HTH cro/C1-type domain-containing protein (Desulforamulus): VH/VL variant notes

The target is an HTH cro/C1-type domain-containing protein from Desulforamulus.

Target sequence: MVMQLRSLLKHIVDDRGLSIQQVAKDIDYDINAVEELYYDEMDCYPRELVAKLCTYLGIPVSDLFGLEGE

Starting design, an antibody Fv with VH and VL each numbered sequentially from its first residue: VH: QVQLVQSGAEVKKPGASVKVSCKASGYNFIDHRINWVRQATGQGLEWMGGMRPYNGNAGYAQKFQGRVTMTTNTAISTAYMELSSLRSEDTAVYYCVRKGHEYRGKAVLYYYDPWGQGTLVTVSS VL: QSVLTQPPSASGTPGQRVTISCSGSSSNSGIYGVSWYQQLPGTAPKLLIYSNNNRPSGVPDRFSGSKSGTSASLAIGGLQSEDEADYYCAASPSGSRHVWVFGGGTRLTVL

In silico complex, binder last:
Amino acid sequence: MVMQLRSLLKHIVDDRGLSIQQVAKDIDYDINAVEELYYDEMDCYPRELVAKLCTYLGIPVSDLFGLEGE
Amino acid sequence: QVQLVQSGAEVKKPGASVKVSCKASGYNFIDHRINWVRQATGQGLEWMGGMRPYNGNAGYAQKFQGRVTMTTNTAISTAYMELSSLRSEDTAVYYCVRKGHEYRGKAVLYYYDPWGQGTLVTVSS
Amino acid sequence: QSVLTQPPSASGTPGQRVTISCSGSSSNSGIYGVSWYQQLPGTAPKLLIYSNNNRPSGVPDRFSGSKSGTSASLAIGGLQSEDEADYYCAASPSGSRHVWVFGGGTRLTVL
């Protein structure tokens, strides 16, 4: 049984009072990609996006994602 | 407090179109996908599709591809489902349903709640 | 096109425990995020169980859910006459995160 990978970006961004627009601008990344990850709808995760987000937010990669069991 | 209120029942002739509205309240409308599900009399529930209000991104069940359009007006927190080229087998109750989420530490759980009250669409000649 | 299979009917007497099964096909390596809905006559479905085994606030603890592989189960303990309703499972097929599939429904009769 394969667990499902989930994005926690929305939770983190909302808790800090940030917007998708501000995050995308501050990390200089395509807003549509940031939006897809924010809503946990992205199927393939670009290395650069993940690195920029974790650096910007000051979090480890392990805080950005969760695994959910079935 | 979180609720979805749908437009009233409709009677249509074959070949016409219907547009059902679904007004949301009690939550941030743009944060959650809206799904549409129908149920013919004495039959089960059938997923038609869903859409993300933030950017209008929609996905439809293959059965309805080409006949259904799902849209929103975010200024009034309202979702719409339009079904065209109606046939008698499209007679059903149509529901809107929110895709909710719950964060638990490093987990996120998804659920489908609330449901709208349903909109009966009758297609008859 | 994935199909969830439920028995068309189930029955029990007050106080008994009843289970309702929900089985996916063997395609797509499983079913994900199983939820269960109760539908009383003339009403919209009501959420009973989400994410396989979680119960929302206000749903009695005699309702429980479980999942193993491509099969899920709703258990109703301490059966009551008001539990007479139609019950639906729903899930997402493997690899189709935004697709939602329903079982055919089970009509529960309380004798």
């Amino acid at each position: 049984m394969v667990m499902q990978l989930r994005s926690l970006l929305k939770h983190i961004v909302d808790d800090r009072g940030l917007s998708i627009q501000q995050v995308a601008k501050d990390i200089d990344y395509d807003i549509n990609a940031v939006e897809e990850l924010y809503y946990d709808e992205m199927d393939c995760y670009p290395r650069e996006l993940v690195a920029k987000l974790c650096t910007y937010l000051g979090i480890p990669v392990s805080d950005l994602f969760g695994l959910e069991g079935e | 407090q979180v609720q979805l209120v749908q437009s009233g029942a409709e009677v249509k002739k074959p070949g016409a179109s219907v547009k059902v509205s679904c007004k949301a309240s009690g939550y941030n409308f743009i944060d959650h996908r809206i799904n549409w599900v129908r149920q013919a009399t004495g039959q089960g529930l059938e997923w038609m599709g869903g859409m993300r209000p933030y950017n209008g991104n929609a996905g439809y069940a293959q059965k309805f591809q080409g006949r259904v359009t799902m849209t929103t007006n975010t200024a009034i927190s309202t979702a719409y489902m339009e079904l065209s080229s109606l046939r008698s087998e499209d007679t059903a109750v149509y529901y809107c349903v929110r895709k909710g989420h719950e964060y638990r530490g490093k987990a996120v759980l998804y659920y489908y709640d609330p449901w709208g009250q349903g909109t009966l669409v009758t297609v008859s000649s | 096109q994935s199909v969830l299979t439920q028995p068309p009917s189930a029955s029990g007497t007050p106080g008994q425990r009843v289970t309702i099964s929900c089985s996916g096909s063997s395609s797509n390596s499983g079913i994900y995020g199983v939820s269960w809905y109760q539908q009383l006559p003339g009403t919209a479905p009501k959420l009973l169980i989400y994410s396989n085994n979680n119960r929302p606030s206000g749903v009695p603890d005699r309702f429980s859910g479980s999942k193993s592989g491509t099969s899920a189960s709703l258990a109703i303990g301490g059966l009551q006459s008001e539990d007479e309703a139609d019950y639906y499972c729903a899930a997402s097929p493997s690899g189709s995160r935004h697709v939602w599939v329903f079982g055919g429904g089970t009509r529960l009769t309380v004798l």

All structures and binding effects on this page are computed, not measured; they are plausible, but they remain predictions.

1. The first variant makes one change in the first CDR of the light chain, VL I31S. Ile31 has no lasting contact with the target in the starting design, which is the working design here. The variant ranks worse, and the working design is kept. Ser31 cannot be placed against the target with any confidence. Since the old side chain touches nothing steadily, the contacts do not explain the drop.

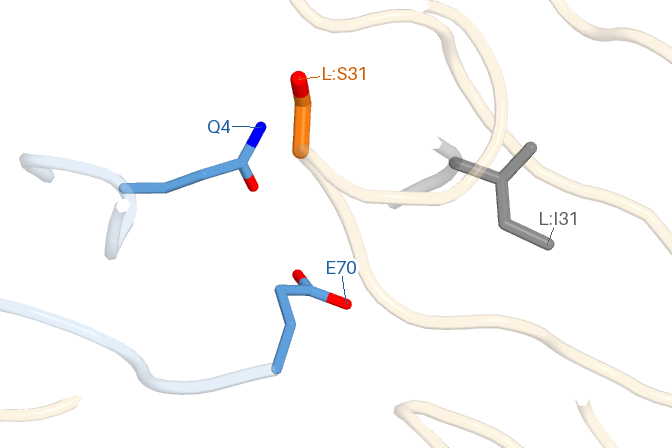
Close-up of VL I31S, with the variant laid onto the earlier design's pose: old side chain gray, new one orange, target residues Gln4 and Glu70 blue. Only one of the repeated predictions is pictured each time, with dashes for its possible hydrogen bonds; only those that persist from model to model count as bonds in the text.

2. Three light-chain changes come together: Y32N in CDR-L1, and R97N and H98F in CDR-L3. Tyr32 packs against the target's Gln4, and His98 against its Glu41. Arg97 does more: it forms salt bridges with Asp40 and Asp43, and its side chain hydrogen-bonds to the backbone of Asp40 and Met42, although it also sits near the like-charged Arg6. This variant underperforms the working design in silico and is set aside. None of the three new residues has a reliable predicted position. Asn97 lacks the positive charge that faces the two aspartates, which may contribute, but the changes are not separated.

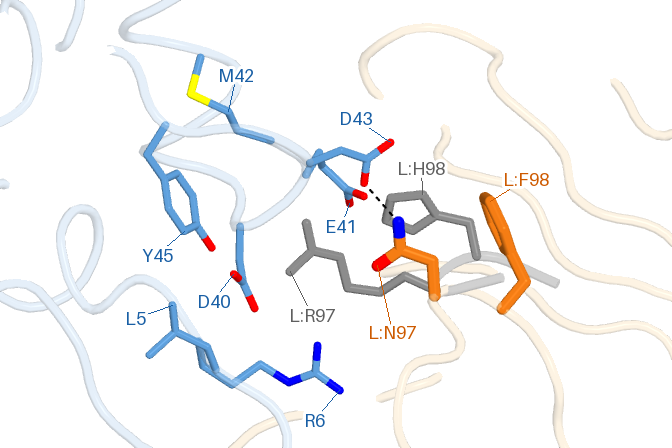
Close-up of VL R97N and H98F, with target residues including Arg6, Asp40, Glu41 and Asp43.

3. Next comes a single change in the third CDR of the heavy chain, VH Y110D. Tyr110 packs on the target's Arg6 and Asp40 and hydrogen-bonds to Asp40. The variant ranks better, so the working design now carries Asp110. The new side chain forms a salt bridge with Arg6, while lying close to the like-charged Glu68. Nearby, the backbones of Lys106 and Val108 gain hydrogen bonds to the backbones of Leu67 and Gly69, while His101 stops packing on Lys10 and Val108 on Leu8. Pairing a negative side chain with Arg6 probably accounts for part of the gain.

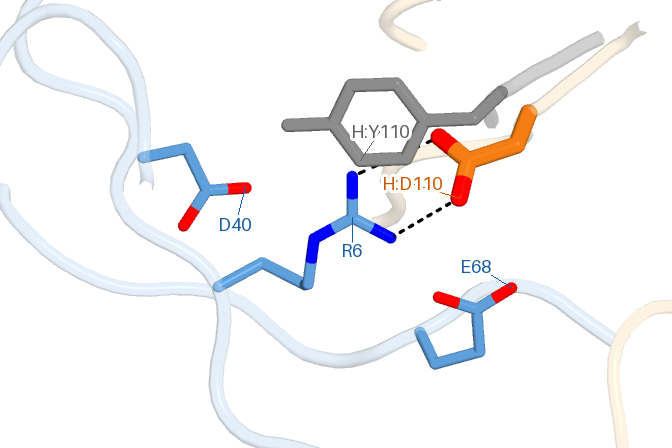
Close-up of VH Y110D, with target residues Arg6, Asp40 and Glu68.

4. Two heavy-chain changes in CDR-H3, K106Y and V108Q, are joined by N52K in CDR-L2 of the light chain. Lys106 packs on the target's Leu8, forms a salt bridge with Asp63, hydrogen-bonds through its side chain to the backbone of Ser62, and pairs backbone to backbone with Leu67. Val108 packs on Arg6 and makes backbone pairings with Leu67 and Gly69; VL Asn52 has only marginal contact with Glu70. The variant ranks far worse, and the working design stays as it is. No dependable contacts can be read for the new residues. Tyr106 cannot replace the positive charge opposite Asp63, a likely loss, though the bundle hides each change's share.

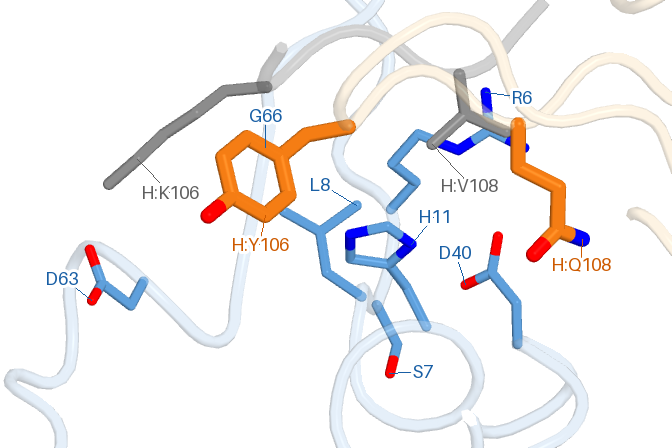
Close-up of VH K106Y and V108Q, with target residues including Arg6, Leu8, Asp63 and Gly66.

5. This variant combines VH Y54L in CDR-H2, VH A107L in CDR-H3 and VL S51G in CDR-L2. Tyr54 packs on the target's Glu35 and Tyr39, whereas Ala107 only grazes Leu67 and Gly69, and Ser51 only grazes Gly69. In silico it performs about level with the working design, which is retained. Leu54 keeps both of Tyr54's packing partners, and Leu107 now packs on Leu67 and Gly69. Gly51 has slight contact with Glu70. Elsewhere, VH Arg52 gains a salt bridge with Glu36 and VL Tyr32 a side-chain hydrogen bond to the backbone of Met3, while VL His98 no longer packs on Glu41. The preserved packing at position 54 fits the level result, but effects of the three changes could also offset one another.

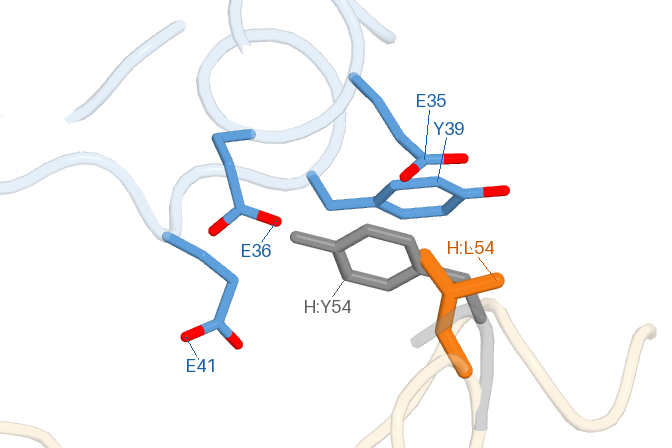
Close-up of VH Y54L, with target residues Glu35, Glu36, Tyr39 and Glu41.

6. Three changes enter at once: VH I30K in CDR-H1, VH A107V in CDR-H3 and VL G33W in CDR-L1. All three old residues sit at the edge of contact, Ile30 by the target's Tyr39, Ala107 by Leu67 and Gly69, and Gly33 by Glu68. The variant far outperforms the working design in silico and replaces it, all three changes included. Lys30 packs on Tyr39 and Val107 on Gly69. Trp33 packs on Met3, Glu68, Gly69 and Glu70 and hydrogen-bonds to Glu68. VH Arg52 again bridges to Glu36, and VH Leu109 and VL Ser51 pack on Glu70; VL Tyr32 loses its packing on Glu68 and His98 its packing on Glu41. Larger side chains filling thin contacts may explain the gain, which cannot yet be assigned to any one of them.

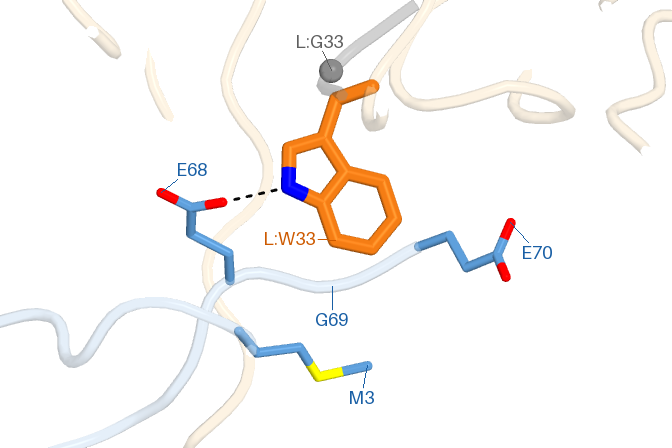
Close-up of VL G33W, with target residues Met3, Glu68, Gly69 and Glu70.

7. A lone change in CDR-L3 follows, VL G95L. Gly95 sits at the margin of the interface, just reaching the target's Gln4. The variant ranks far worse, leaving the working design unchanged. Leu95 does make a hydrogen bond to Gln4 through its backbone, yet contacts vanish elsewhere: the salt bridge from VH Arg52 to Glu36, and the packing of VH Val107 on Gly69 and Leu109 on Glu70. A bulkier side chain at position 95 may disturb how the binder settles, though the contacts do not show how.

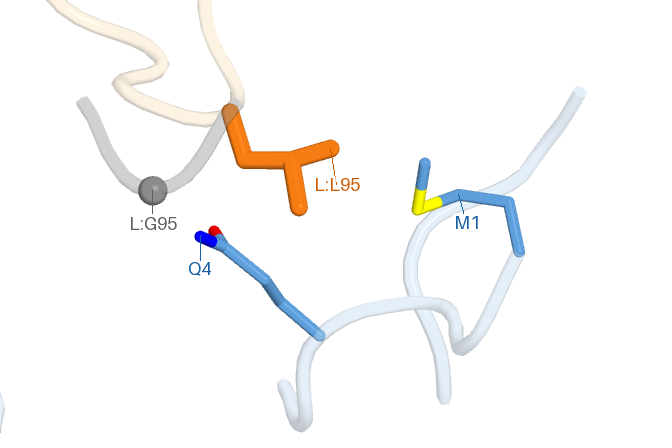
Close-up of VL G95L, with target residues Met1 and Gln4.

8. Position 95 changes again, this time with two others: VL G95F, VL Y32F and VH V107L. Val107 packs on the target's Gly69, Tyr32 packs on Met1, and Gly95 just reaches Gln4. The variant falls far behind the working design, which does not change. Leu107 still packs on Gly69 and Phe32 on Met1, while Phe95 adds packing on Val2 and Gln4. On contacts alone this looks no poorer, so they do not explain the result. Bulk at position 95 is a suspect after G95L, but the three changes are not separated.

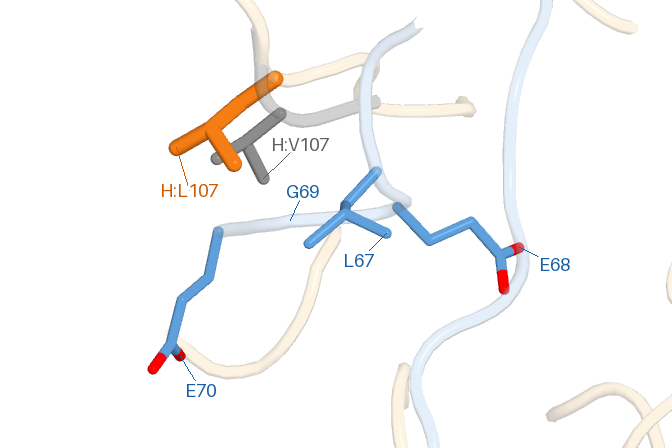
Close-up of VH V107L, with target residues Leu67, Glu68, Gly69 and Glu70.

9. VL W33G takes one position in CDR-L1 back to its starting residue. Trp33 packs on the target's Met3, Glu68, Gly69 and Glu70 and hydrogen-bonds to Glu68. The variant ranks about the same, and the working design keeps Trp33. Gly33 has no lasting contact, and packing also disappears from VH Val107 on Gly69, and from VH Leu109 and VL Ser51 on Glu70. In return, the side chain of VL Asn52 hydrogen-bonds to the backbone of Glu70. Trp33's many contacts therefore seem to add little to the predicted binding.

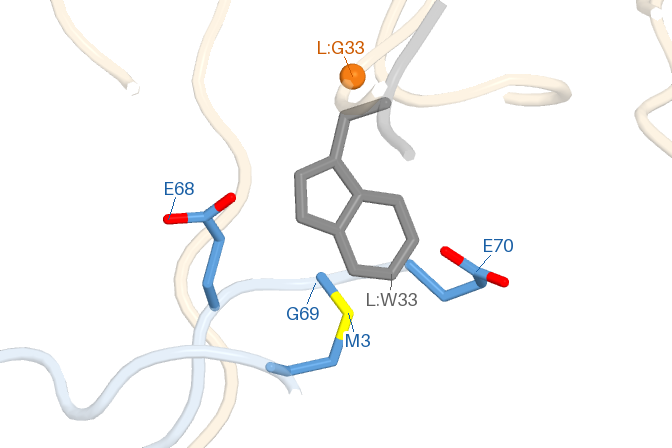
Close-up of VL W33G, with target residues Met3, Glu68, Gly69 and Glu70.

10. Three heavy-chain changes are made together: R33K in CDR-H1, and V108K and D110N in CDR-H3. Arg33 forms a salt bridge with the target's Glu41, and Asp110 one with Arg6. Val108 packs on Arg6 and pairs through its backbone with Leu67 and Gly69. This variant ranks far worse and is not carried forward. None of the replacements settles into a trustworthy pose. Lys108 brings a positive charge to the neighbourhood of Arg6 just as Asn110 gives up a negative one, a plausible but unseparated cause.

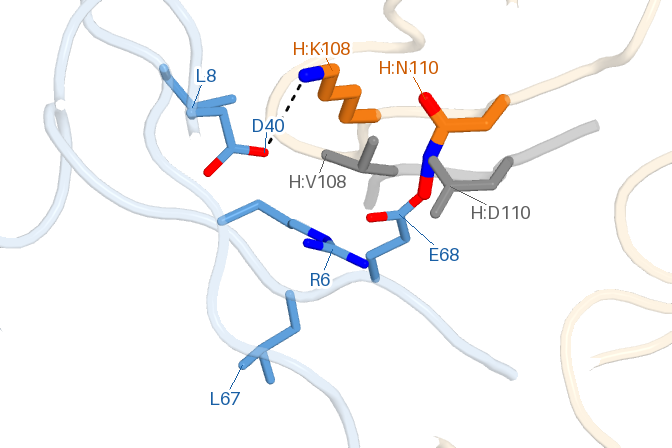
Close-up of VH V108K and D110N, with target residues including Arg6, Asp40, Leu67 and Glu68.

11. Here CDR-L1 receives a single change, VL Y32G. Tyr32 packs on the target's Met1. The variant outperforms the working design in silico, and Gly32 is carried forward. Gly32 hardly meets Met1, while VH His101 gains a hydrogen bond to Arg6. That new bond may help, but the contacts do not make clear why losing an aromatic side chain is favorable.

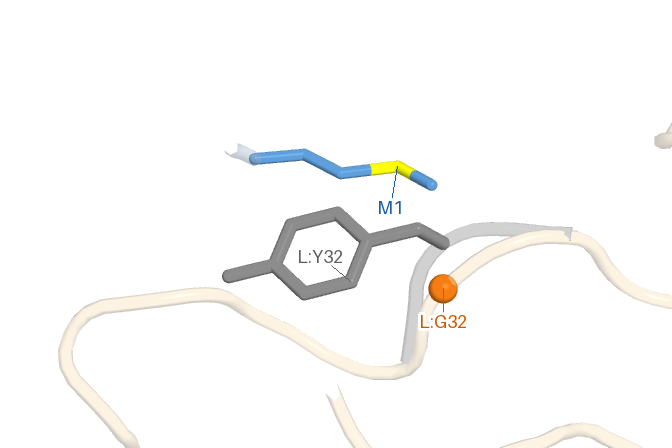
Close-up of VL Y32G, with target residue Met1.

12. VL I31S returns, now beside Gly32 and in a changed working design. As before, Ile31 has no lasting contact with the target. This time the variant ranks level with the working design, which is kept. Ser31 has only a fleeting contact with Met1. The same change ranked worse in the starting design, so its effect appears to depend on the surrounding sequence.

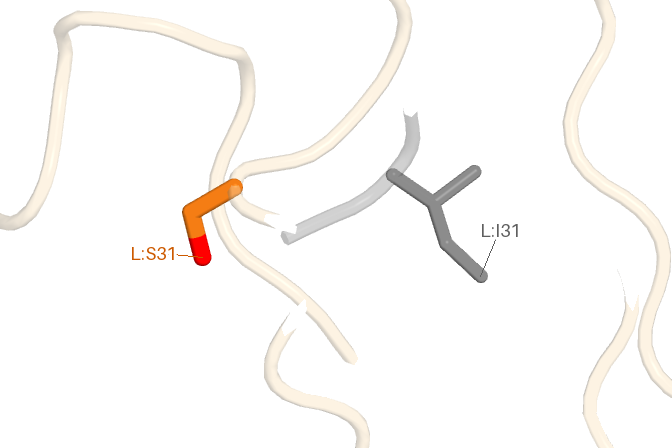
Close-up of VL I31S, with the old binder laid onto the new pose; no target residue is close enough to be drawn.

13. In CDR-L2, the change is VL N53S. Asn53 makes slight contact with the target's Glu70. In silico the variant neither gains nor loses noticeably, and the working design stands. Ser53 touches Glu70 just as lightly. Swapping one small polar side chain for another at the rim probably matters little.

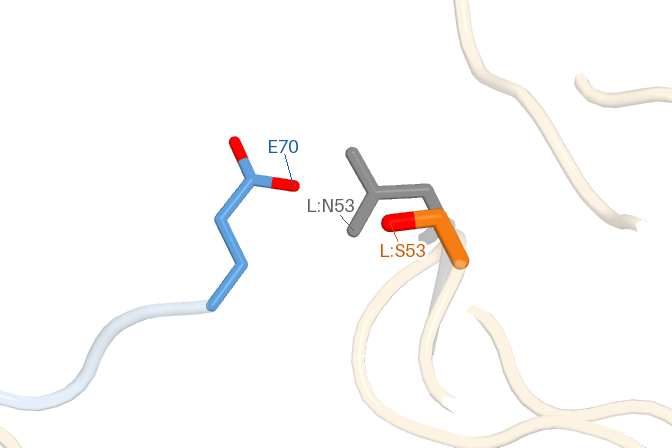
Close-up of VL N53S, with target residue Glu70.

14. VH D110G alters the CDR-H3 position that became Asp in variant 3. Asp110 forms a salt bridge with the target's Arg6 and lies near the like-charged Glu68. The variant ranks far worse, so Asp110 stays. Gly110 has no reliably predicted placement. With no side-chain charge, it cannot answer Arg6, which is the likely reason.

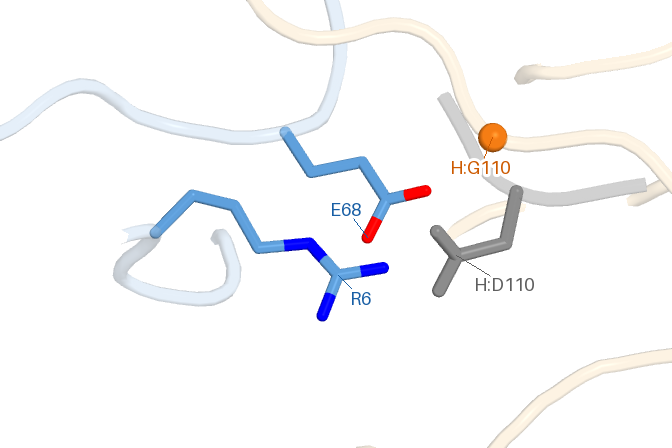
Close-up of VH D110G, with target residues Arg6 and Glu68.

15. Back in CDR-L3, the change is VL S96N. Ser96 makes no steady contact with the target. The variant is on a par with the working design, which is left as it is. Asn96 only skims Gln4, and the side chain of VH Arg52 loses a hydrogen bond to the backbone of Glu41. Neither shift appears to weigh much in the prediction.

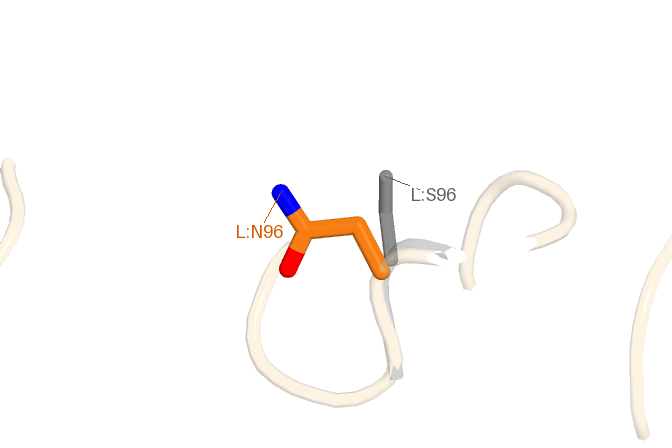
Close-up of VL S96N; no target residue is close enough to be drawn.

16. VH R33K, part of the bundle in variant 10, is now made alone. Arg33, in CDR-H1, holds a salt bridge with the target's Glu41. The variant ranks worse, and Arg33 is retained. Lys33 is only marginally in touch with Glu41. VH Arg52 also loses its salt bridge with Glu36 and its side-chain hydrogen bond to the backbone of Glu41, and VL Arg97 stops packing on Arg6. Both side chains are positive, so charge alone seems insufficient here; the larger Arg probably engages Glu41 better.

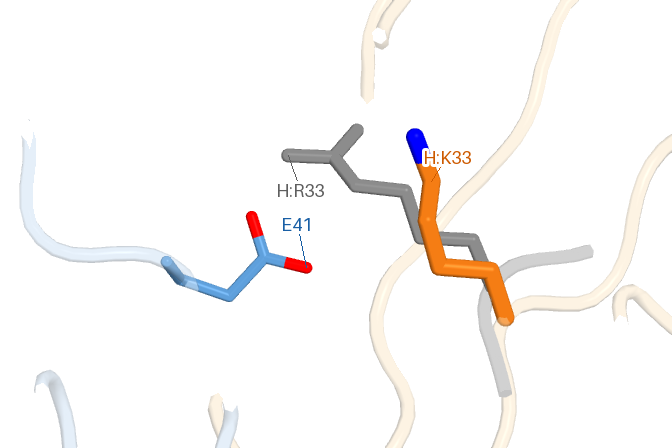
Close-up of VH R33K, with target residue Glu41.

17. VH V107A restores the starting residue at one position in CDR-H3. Val107 packs on the target's Gly69. The variant ranks far worse than the working design, which keeps Val107. Ala107 has only faint contact with Leu67 and Gly69, and a new backbone hydrogen bond from VL Gly95 to Gln4 does not make up for it. The smaller side chain likely gives too little packing at this spot.

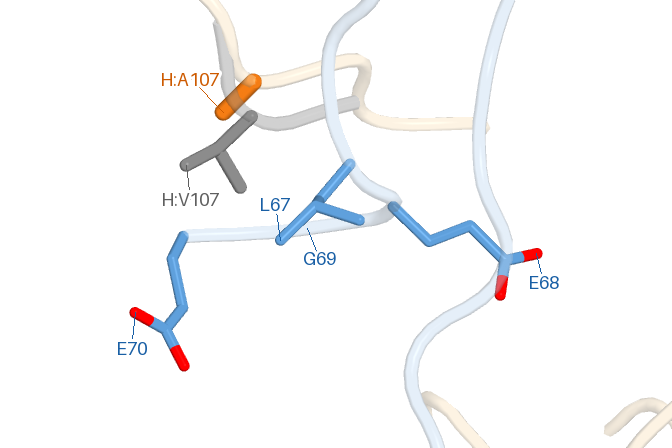
Close-up of VH V107A, with target residues Leu67, Glu68, Gly69 and Glu70.

The best design overall is the one reached at variant 11. It differs from the start by VH I30K, A107V and Y110D and by VL Y32G and G33W, and it ranks far better than the start.

Best design: VH: QVQLVQSGAEVKKPGASVKVSCKASGYNFKDHRINWVRQATGQGLEWMGGMRPYNGNAGYAQKFQGRVTMTTNTAISTAYMELSSLRSEDTAVYYCVRKGHEYRGKVVLDYYDPWGQGTLVTVSS VL: QSVLTQPPSASGTPGQRVTISCSGSSSNSGIGWVSWYQQLPGTAPKLLIYSNNNRPSGVPDRFSGSKSGTSASLAIGGLQSEDEADYYCAASPSGSRHVWVFGGGTRLTVL

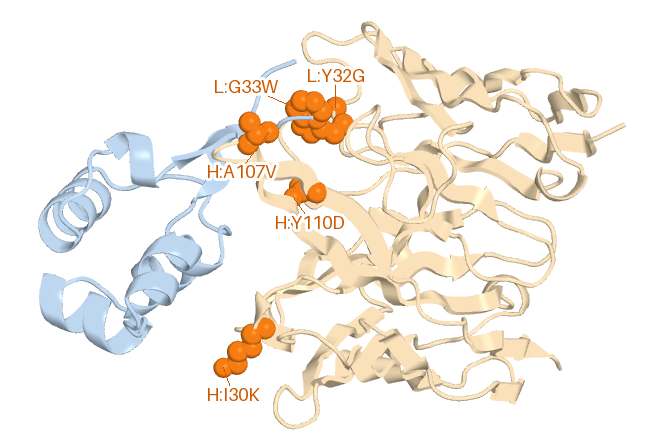
The whole complex, target pale blue and binder pale orange, with the side chains that differ from the start as orange spheres.

What this target wants from a binder

The predictions favor matching charge to charge. The target's Arg6 calls for a negative side chain at VH 110: Asp ranks above Tyr and far above Gly, and Asn appears only in a bundle that ranks far worse. Glu41 favors Arg at VH 33, where Lys alone ranks worse. Lys106 in VH and Arg97 in VL also face acidic target residues and look worth keeping, but they are replaced only alongside other changes.

Beside Gly69, VH 107 favors a mid-sized hydrophobic side chain. Val ranks far above Ala in the best design; Leu is seen only in bundles, with mixed results. VH Val108 is best left alone, as both bundles that replace it with a polar or charged residue rank far worse. Lys30 in VH arrives with a large gain but is never tested by itself.

In the light chain, the predictions favor Gly at 32 over Tyr, and they warn against bulk at 95, where Leu alone ranks far worse. Trp33 makes many contacts but ranks about level with Gly, a reminder that more contact need not mean stronger predicted binding. Positions 53 and 96 tolerate the small polar swaps tried, as does 31 once Gly32 is in place.